Side-chain changes in a minibinder against a DUF5615 domain-containing protein

The surface covered by the binder consisted of a β-strand of the target, the helical face beside it and the neighbouring loops. The target was a DUF5615 domain-containing protein from Chromatiaceae, and the binder, a minibinder of 89 residues, paired its second strand with that target strand through backbone hydrogen bonds. All structures and changes in binding described here were computed rather than measured.

Target sequence: MRVLLDQGLPRSTVQHLSDQGIDACHVADIGYSRATDETITDLALERGRVIVTLDSDFHRLLAISGANGPSVIRIRREGLRGPEVATLIVRILEQIGDQIEVGAMVTVTEQQVRMHRLPLRPVASKPSRR

Starting binder sequence: SEEERSRRDVVLLRPPRLDPDEDGDDEIFLFAVPLNTYREIGRAALEARGFEATVRKYAALYPDPRDRRAFILWFQQNREEVIEAERAQ

Co-folded model of the target and the binder:
Amino acid sequence: MRVLLDQGLPRSTVQHLSDQGIDACHVADIGYSRATDETITDLALERGRVIVTLDSDFHRLLAISGANGPSVIRIRREGLRGPEVATLIVRILEQIGDQIEVGAMVTVTEQQVRMHRLPLRPVASKPSRR
Amino acid sequence: SEEERSRRDVVLLRPPRLDPDEDGDDEIFLFAVPLNTYREIGRAALEARGFEATVRKYAALYPDPRDRRAFILWFQQNREEVIEAERAQ
């Protein structure tokens, strides 16, 4: 499993993921710190990486495009440092990595992880169970 | 520190299916339980004292009654696993 860490995530997360056998890079370490979310999306597809991010913009792009990838993990938990972010990513991949390989939008809150398989359904649909 | 990490780290738990007719793979929901909470429940289970009360205390954090039931049920069904994890400490 290969990971692309978006701006806002600790750069030290890369080493902690590597120590656990996960191939990861951070946008700032590869010259993409100012890239648009569209450019980062294209890069992730090209390189076969799942995006990990703090913001909602990748979810919006996936919903609008109806694309089957890249997979996105959006972390909405606060107060995590590099080691905790890395451990969280590893545990998500352990539980639903097979779904993430196929194509998934994953949202992590304080109390839960919620995954939707790509392509995303139209927003006008009735709310799914939480 | 180890104690600080234990407060921030989570264990991810897949809830039991309450409705066997629901689609399983298009949407997935996991409990994100702080490691300290998991260990507290495990100690209660290992000591055979206050297990159900402790589980219910933490289930109350979920607003949806179905999620609370699933949380309680997970710990009831996995009590031995949680005890073994605590023993390995």
């Amino acid at each position: 499993m290969r990971v692309l860490l978006d701006q806002g995530l600790p750069r030290s997360t890369v080493q902690h993921l590597s120590d656990q056998g996960i191939d990861a890079c951070h946008v700032a370490d590869i010259g993409y710190s100012r890239a648009t979310d569209e450019t980062i999306t294209d890069l992730a597809l090209e390189r076969g990486r799942v995006i990990v991010t703090l913001d909602s913009d990748f979810h919006r792009l996936l919903a609008i495009s109806g694309a089957n990838g890249p997979s996105v993990i959006r972390i909405r938990r606060e107060g995590l440092r590099g080691p905790e972010v890395a451990t969280l990513i590893v545990r998500i991949l352990e539980q639903i990595g097979d779904q993430i390989e196929v194509g998934a939008m994953v949202t992590v809150t304080e109390q839960q992880v919620r995954m939707h398989r790509l392509p995303l359904r139209p927003v006008a649909s009735k709310p799914s169970r939480r | 520190s180890e104690e600080e990490r234990s407060r921030r780290d989570v264990v991810l738990l897949r809830p039991p299916r309450l409705d066997p007719d629901e689609d399983g793979d298009d949407e997935i929901f996991l409990f994100a339980v702080p490691l300290n909470t998991y260990r507290e429940i495990g100690r209660a289970a290992l000591e055979a004292r206050g297990f159900e009360a402790t589980v219910r205390k933490y289930a109350a954090l979920y607003p949806d009654p179905r999620d609370r039931r699933a949380f309680i049920l997970w710990f009831q069904q996995n009590r031995e696993e949680v005890i073994e994890a605590e023993r390995a400490q």

Each round made one change to the running best, initially the starting design. The first, E27D, shortened a glutamate in the binder's second strand that lay against target H116 and hydrogen-bonded to both H116 and S128. The variant was predicted to bind about as tightly as the running best and was not kept. Aspartate retained only the hydrogen bond to H116, suggesting that the other contacts mattered little.

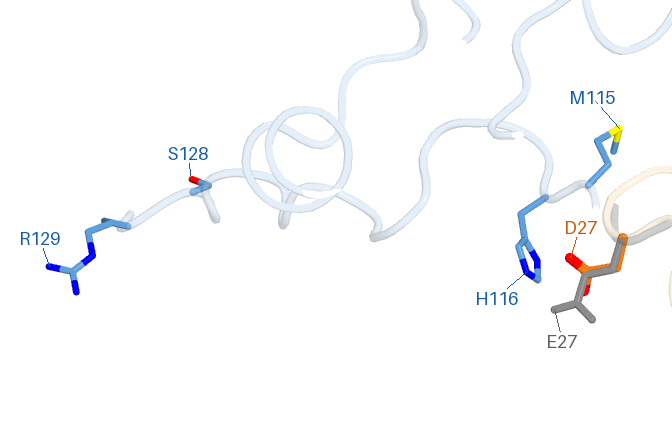
E27D beside target M115, H116, S128 and R129, with the old side chain in gray, the new one in orange and target residues in blue. Each close-up shows one of several predicted models, with close polar atoms joined by dashes; the description keeps to bonds found in a majority of the models.

The second round made L61F in the binder's third helix, where leucine grazed target Q111. The change was likely a wash and was set aside. Phenylalanine made equally marginal contact, so its bulk apparently found no further surface to cover.

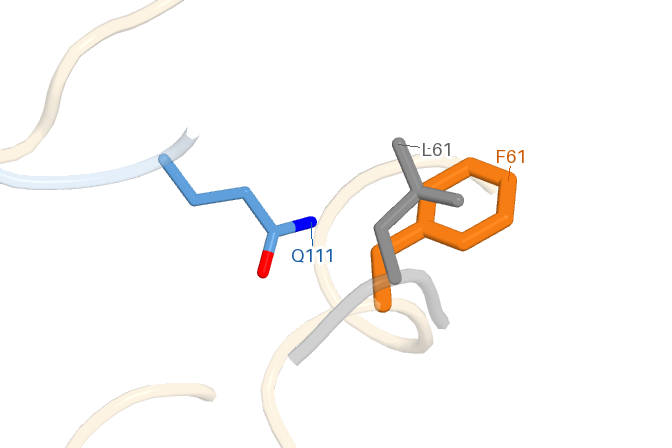
L61F near target Q111.

V11F enlarged a residue of the binder's first strand that had no consistent contact with the target. The variant showed essentially unchanged predicted binding and was not retained. The ring only brushed target R91, probably too lightly to matter.

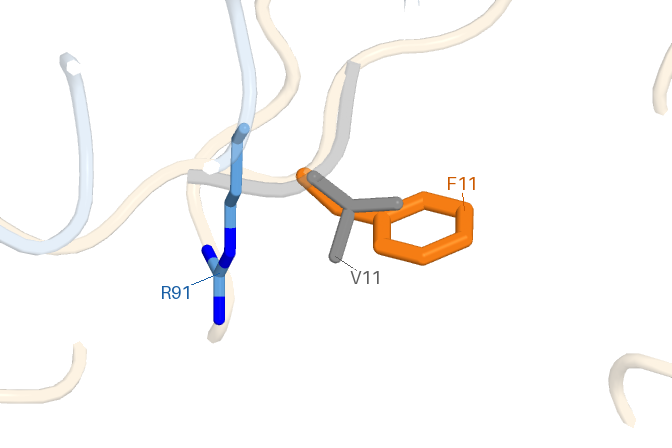
V11F near target R91.

R66W replaced an arginine in the binder's fourth helix that rested against the similarly charged target R129. Following this change, the target was expected to be bound about as well as before, and the starting design stood. Tryptophan made no lasting contact, and removing the apparent repulsion brought no evident benefit.

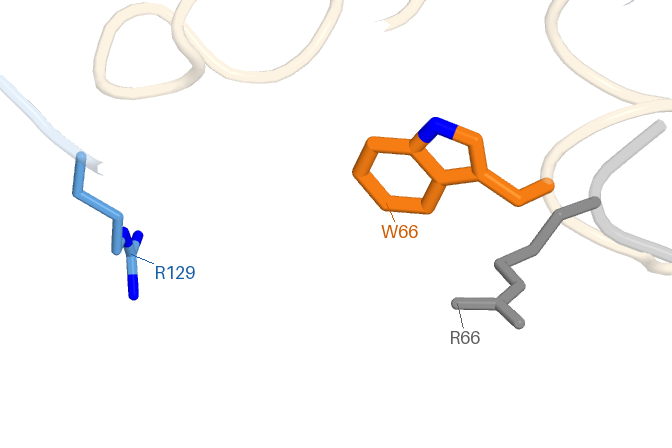
R66W near target R129.

Round five made L30M in the binder's second strand, where leucine touched target Q95 and V113 and formed a backbone hydrogen bond with V113. The variant was predicted to bind more tightly and became the running best. Methionine preserved these contacts and also reached target I96, plausibly because its longer, flexible chain fitted the nonpolar surface between helix and strand. Binder L12 lost contact with target Q95, but it had also done so in each preceding round.

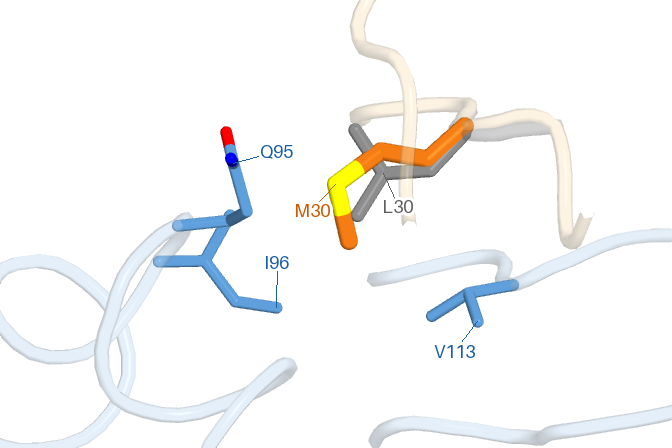
L30M among target Q95, I96 and V113.

With M30 in place, R66D reversed the charge of a binder arginine that now only skimmed target R129. The prediction was a wash, and arginine stayed. Although aspartate could in principle attract R129, it formed no persistent contact.

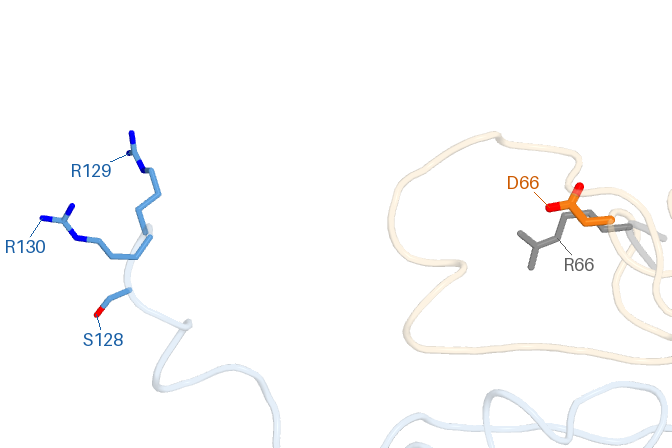
R66D near target S128, R129 and R130.

M30H exchanged the binder methionine lying against target Q95, I96 and V113 for histidine. The variant showed greatly reduced predicted binding and was discarded. The binder could not be placed reliably on the target, so no new contacts could be read. A rigid, polar ring may have been poorly suited to a site that accepted the nonpolar leucine and methionine.

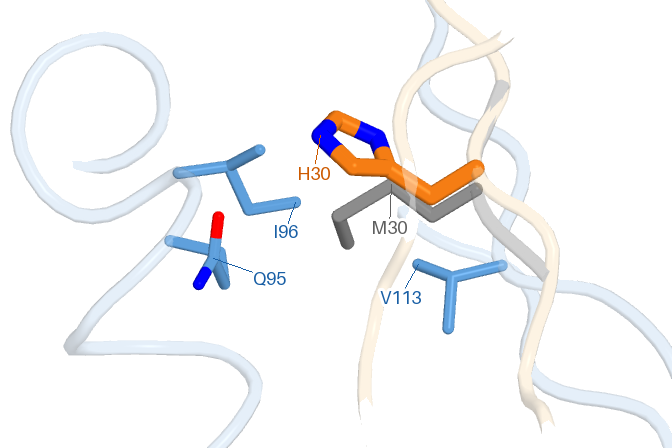
M30H with target Q95, I96 and V113.

R66K kept the positive charge at the binder position bordering target R129. The target was expected to be bound about as well as by the running best, which remained the L30M design. Lysine, like tryptophan and aspartate, found no stable partner, implying that this position contributed little.

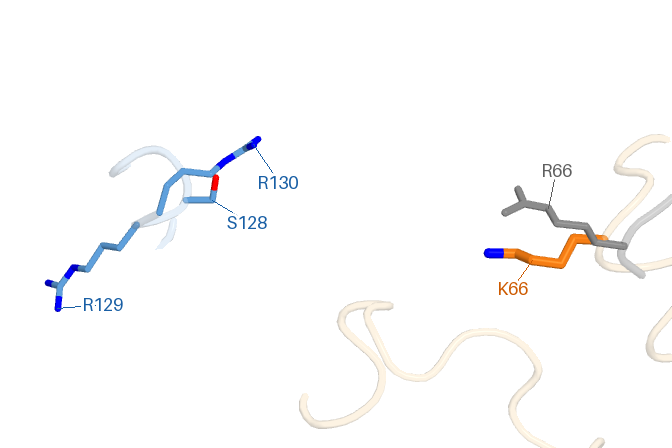
R66K near target S128, R129 and R130.

In round nine, F31M altered a residue of the binder's second strand in glancing contact with target Q111 and Q112. The variant was computed to bind about as tightly as the running best and was not adopted. Methionine touched the same residues just as lightly, and binder L12 regained target Q95. Successive side chains on a strand point to opposite faces, which may explain why position 31 was indifferent to a residue that helped at 30.

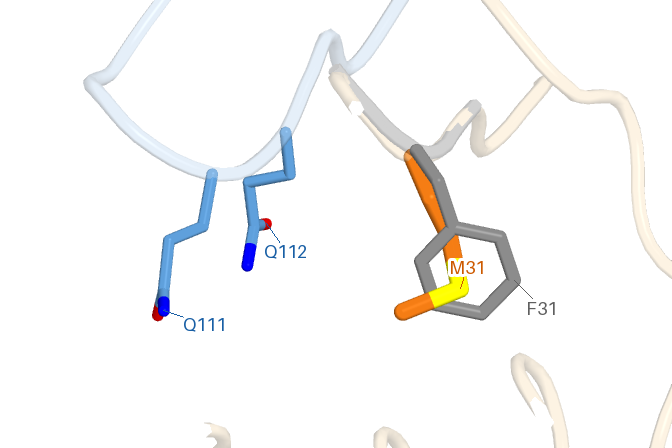
F31M beside target Q111 and Q112.

L61I changed the branching of the binder leucine whose backbone, in the running best, hydrogen-bonded to target Q111. It was likely neither a gain nor a loss, and leucine was kept. Isoleucine made only faint contact with Q111, so that hydrogen bond seemed dispensable.

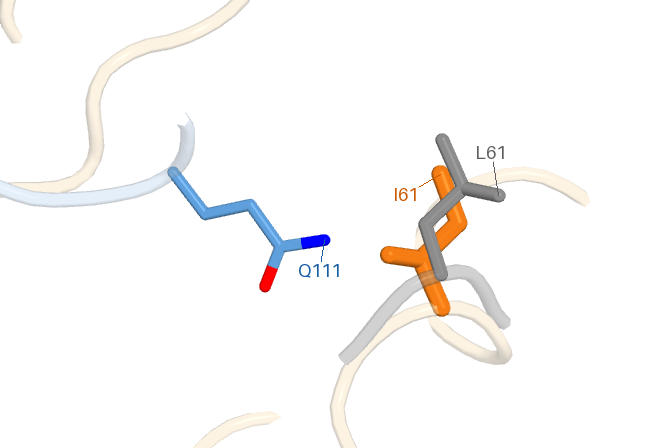
L61I near target Q111.

A32L enlarged an alanine in the binder's second strand that touched target Q111 and Q112 and paired with the backbone of Q111. The variant showed improved predicted binding, and the change was carried forward with L30M. Leucine held those contacts and extended to target R77 and V113, probably filling space that alanine had left open.

Elsewhere, binder D9 gained a salt bridge to target R91 and binder L12 again met target Q95, while the backbones of binder R8 and V10 lost hydrogen bonds to target R77 and R91, respectively. The benefit may therefore have included a wider adjustment of the interface.

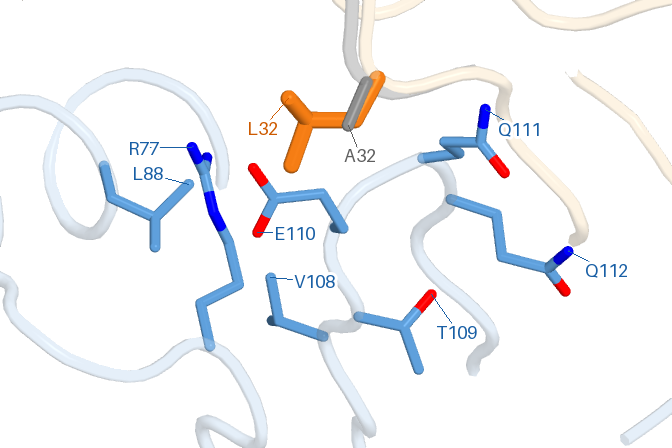
A32L among target R77, L88, V108, T109, E110, Q111 and Q112.

Round twelve made D25F in a binder loop, where the backbone of the aspartate hydrogen-bonded to target R117. Following the change, the target was predicted to be bound about as well as before, and the running best stood. Phenylalanine had no sustained contact, apparently finding no nonpolar surface to settle against.

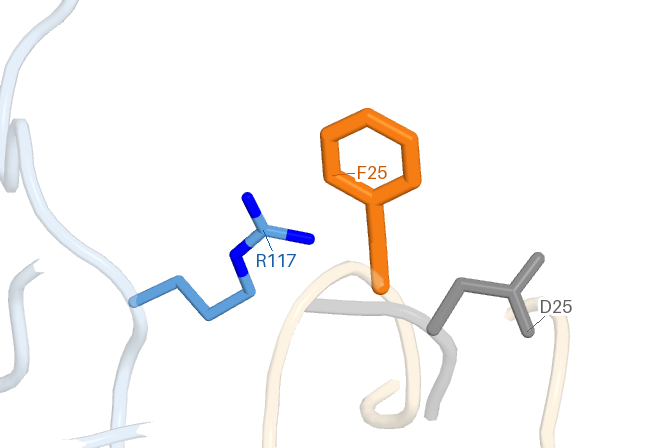
D25F near target R117.

D25T placed a small polar residue at the same binder position beside target R117. This variant was modelled as binding about as tightly as the running best and was not kept. Threonine also lost the backbone hydrogen bond, so two very different replacements suggested that the bond was of little importance.

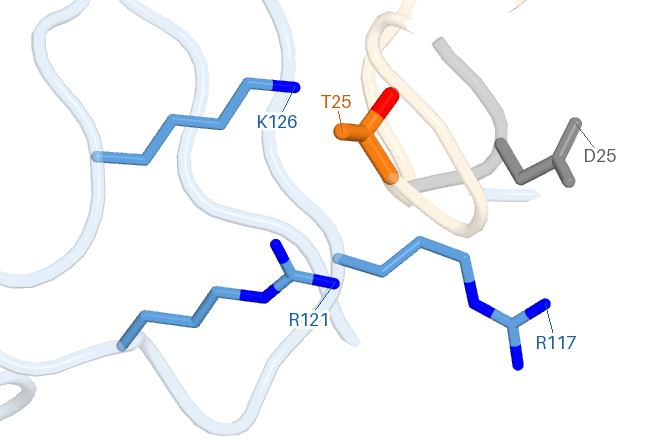
D25T near target R117, R121 and K126.

D9T removed the charge from a binder loop residue that lay against target T87 and formed a salt bridge with target R91. The change was a predicted setback and was rejected. Threonine maintained neither contact; elsewhere, binder D26 gained a salt bridge to target R121 and binder D25 lost its bond to target R117. Since that bond had seemed expendable, the lost contacts at position 9, especially the charge pair, were the likelier cause.

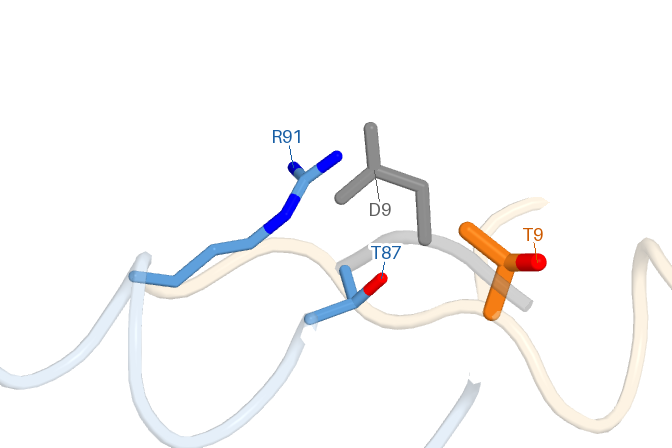
D9T beside target T87 and R91.

Y62Q replaced a binder loop tyrosine that leaned on target Q111 and hydrogen-bonded to its backbone. The variant showed improved computed binding and became the running best. Glutamine hydrogen-bonded to target Q112 instead, while binder L61 settled against target Q111 and binder D67 gained a salt bridge with target R114. The slimmer side chain may have let the flanking helices sit more favorably against the target strand.

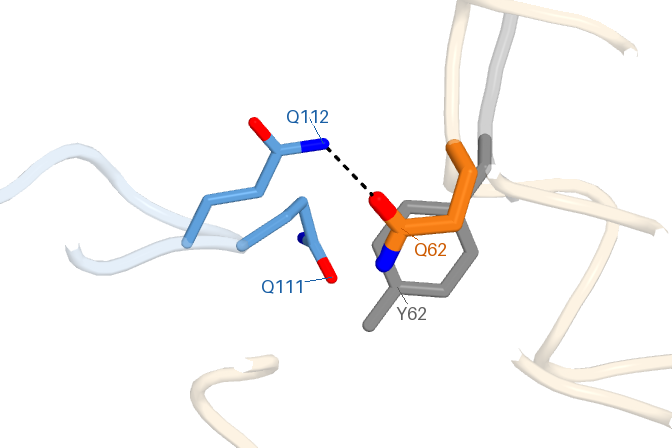
Y62Q beside target Q111 and Q112.

D26N neutralized a binder loop aspartate that held target R117 through both a backbone hydrogen bond and a salt bridge. The target was expected to be bound about as well as by the running best, and aspartate was retained. Asparagine kept the backbone bond and lay against R117, suggesting that the salt bridge was either minor or offset by this contact.

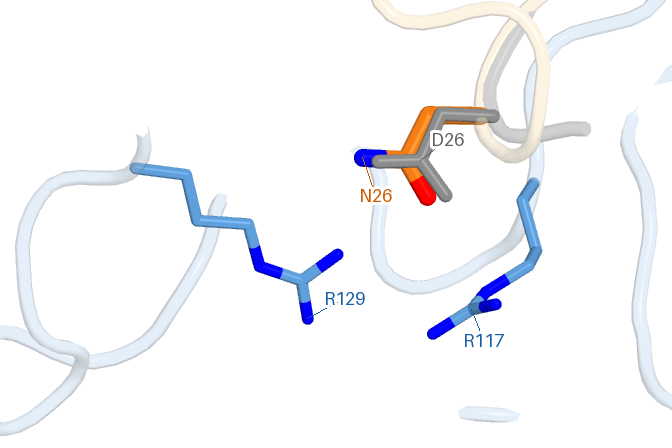
D26N near target R117 and R129.

The best design overall was L30M+A32L+Y62Q. It was predicted to bind far better than the starting design, and its interface was modelled with confidence.

Final binder sequence: SEEERSRRDVVLLRPPRLDPDEDGDDEIFMFLVPLNTYREIGRAALEARGFEATVRKYAALQPDPRDRRAFILWFQQNREEVIEAERAQ

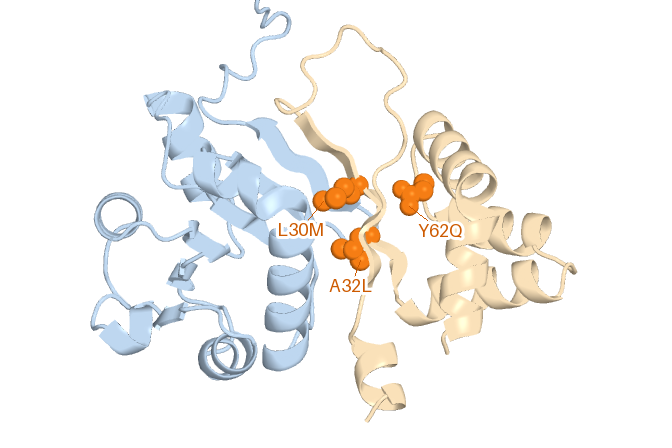
The final complex, with the target in pale blue, the binder in pale orange and the side chains changed by L30M+A32L+Y62Q as orange spheres.

The predictions favored a binder whose backbone at positions 26, 28, 30 and 32 paired with target R117, M115, V113 and Q111, and whose nonpolar side chains covered the surface between that strand and the adjacent helix. Methionine was preferred to leucine at binder position 30, and leucine to alanine at 32. Binder L12 and I28 covered the same region but were never varied. Around this core, the predictions favored aspartate at binder position 9, facing target R91, and glutamine at 62, facing target Q112.

The changes to avoid were histidine at position 30, perhaps along with other polar residues there, and loss of the acid at 9, as in D9T. The replacements tried at binder positions 11, 25, 26, 27, 31, 61 and 66 left predicted binding about the same, even where they removed a hydrogen bond or a salt bridge.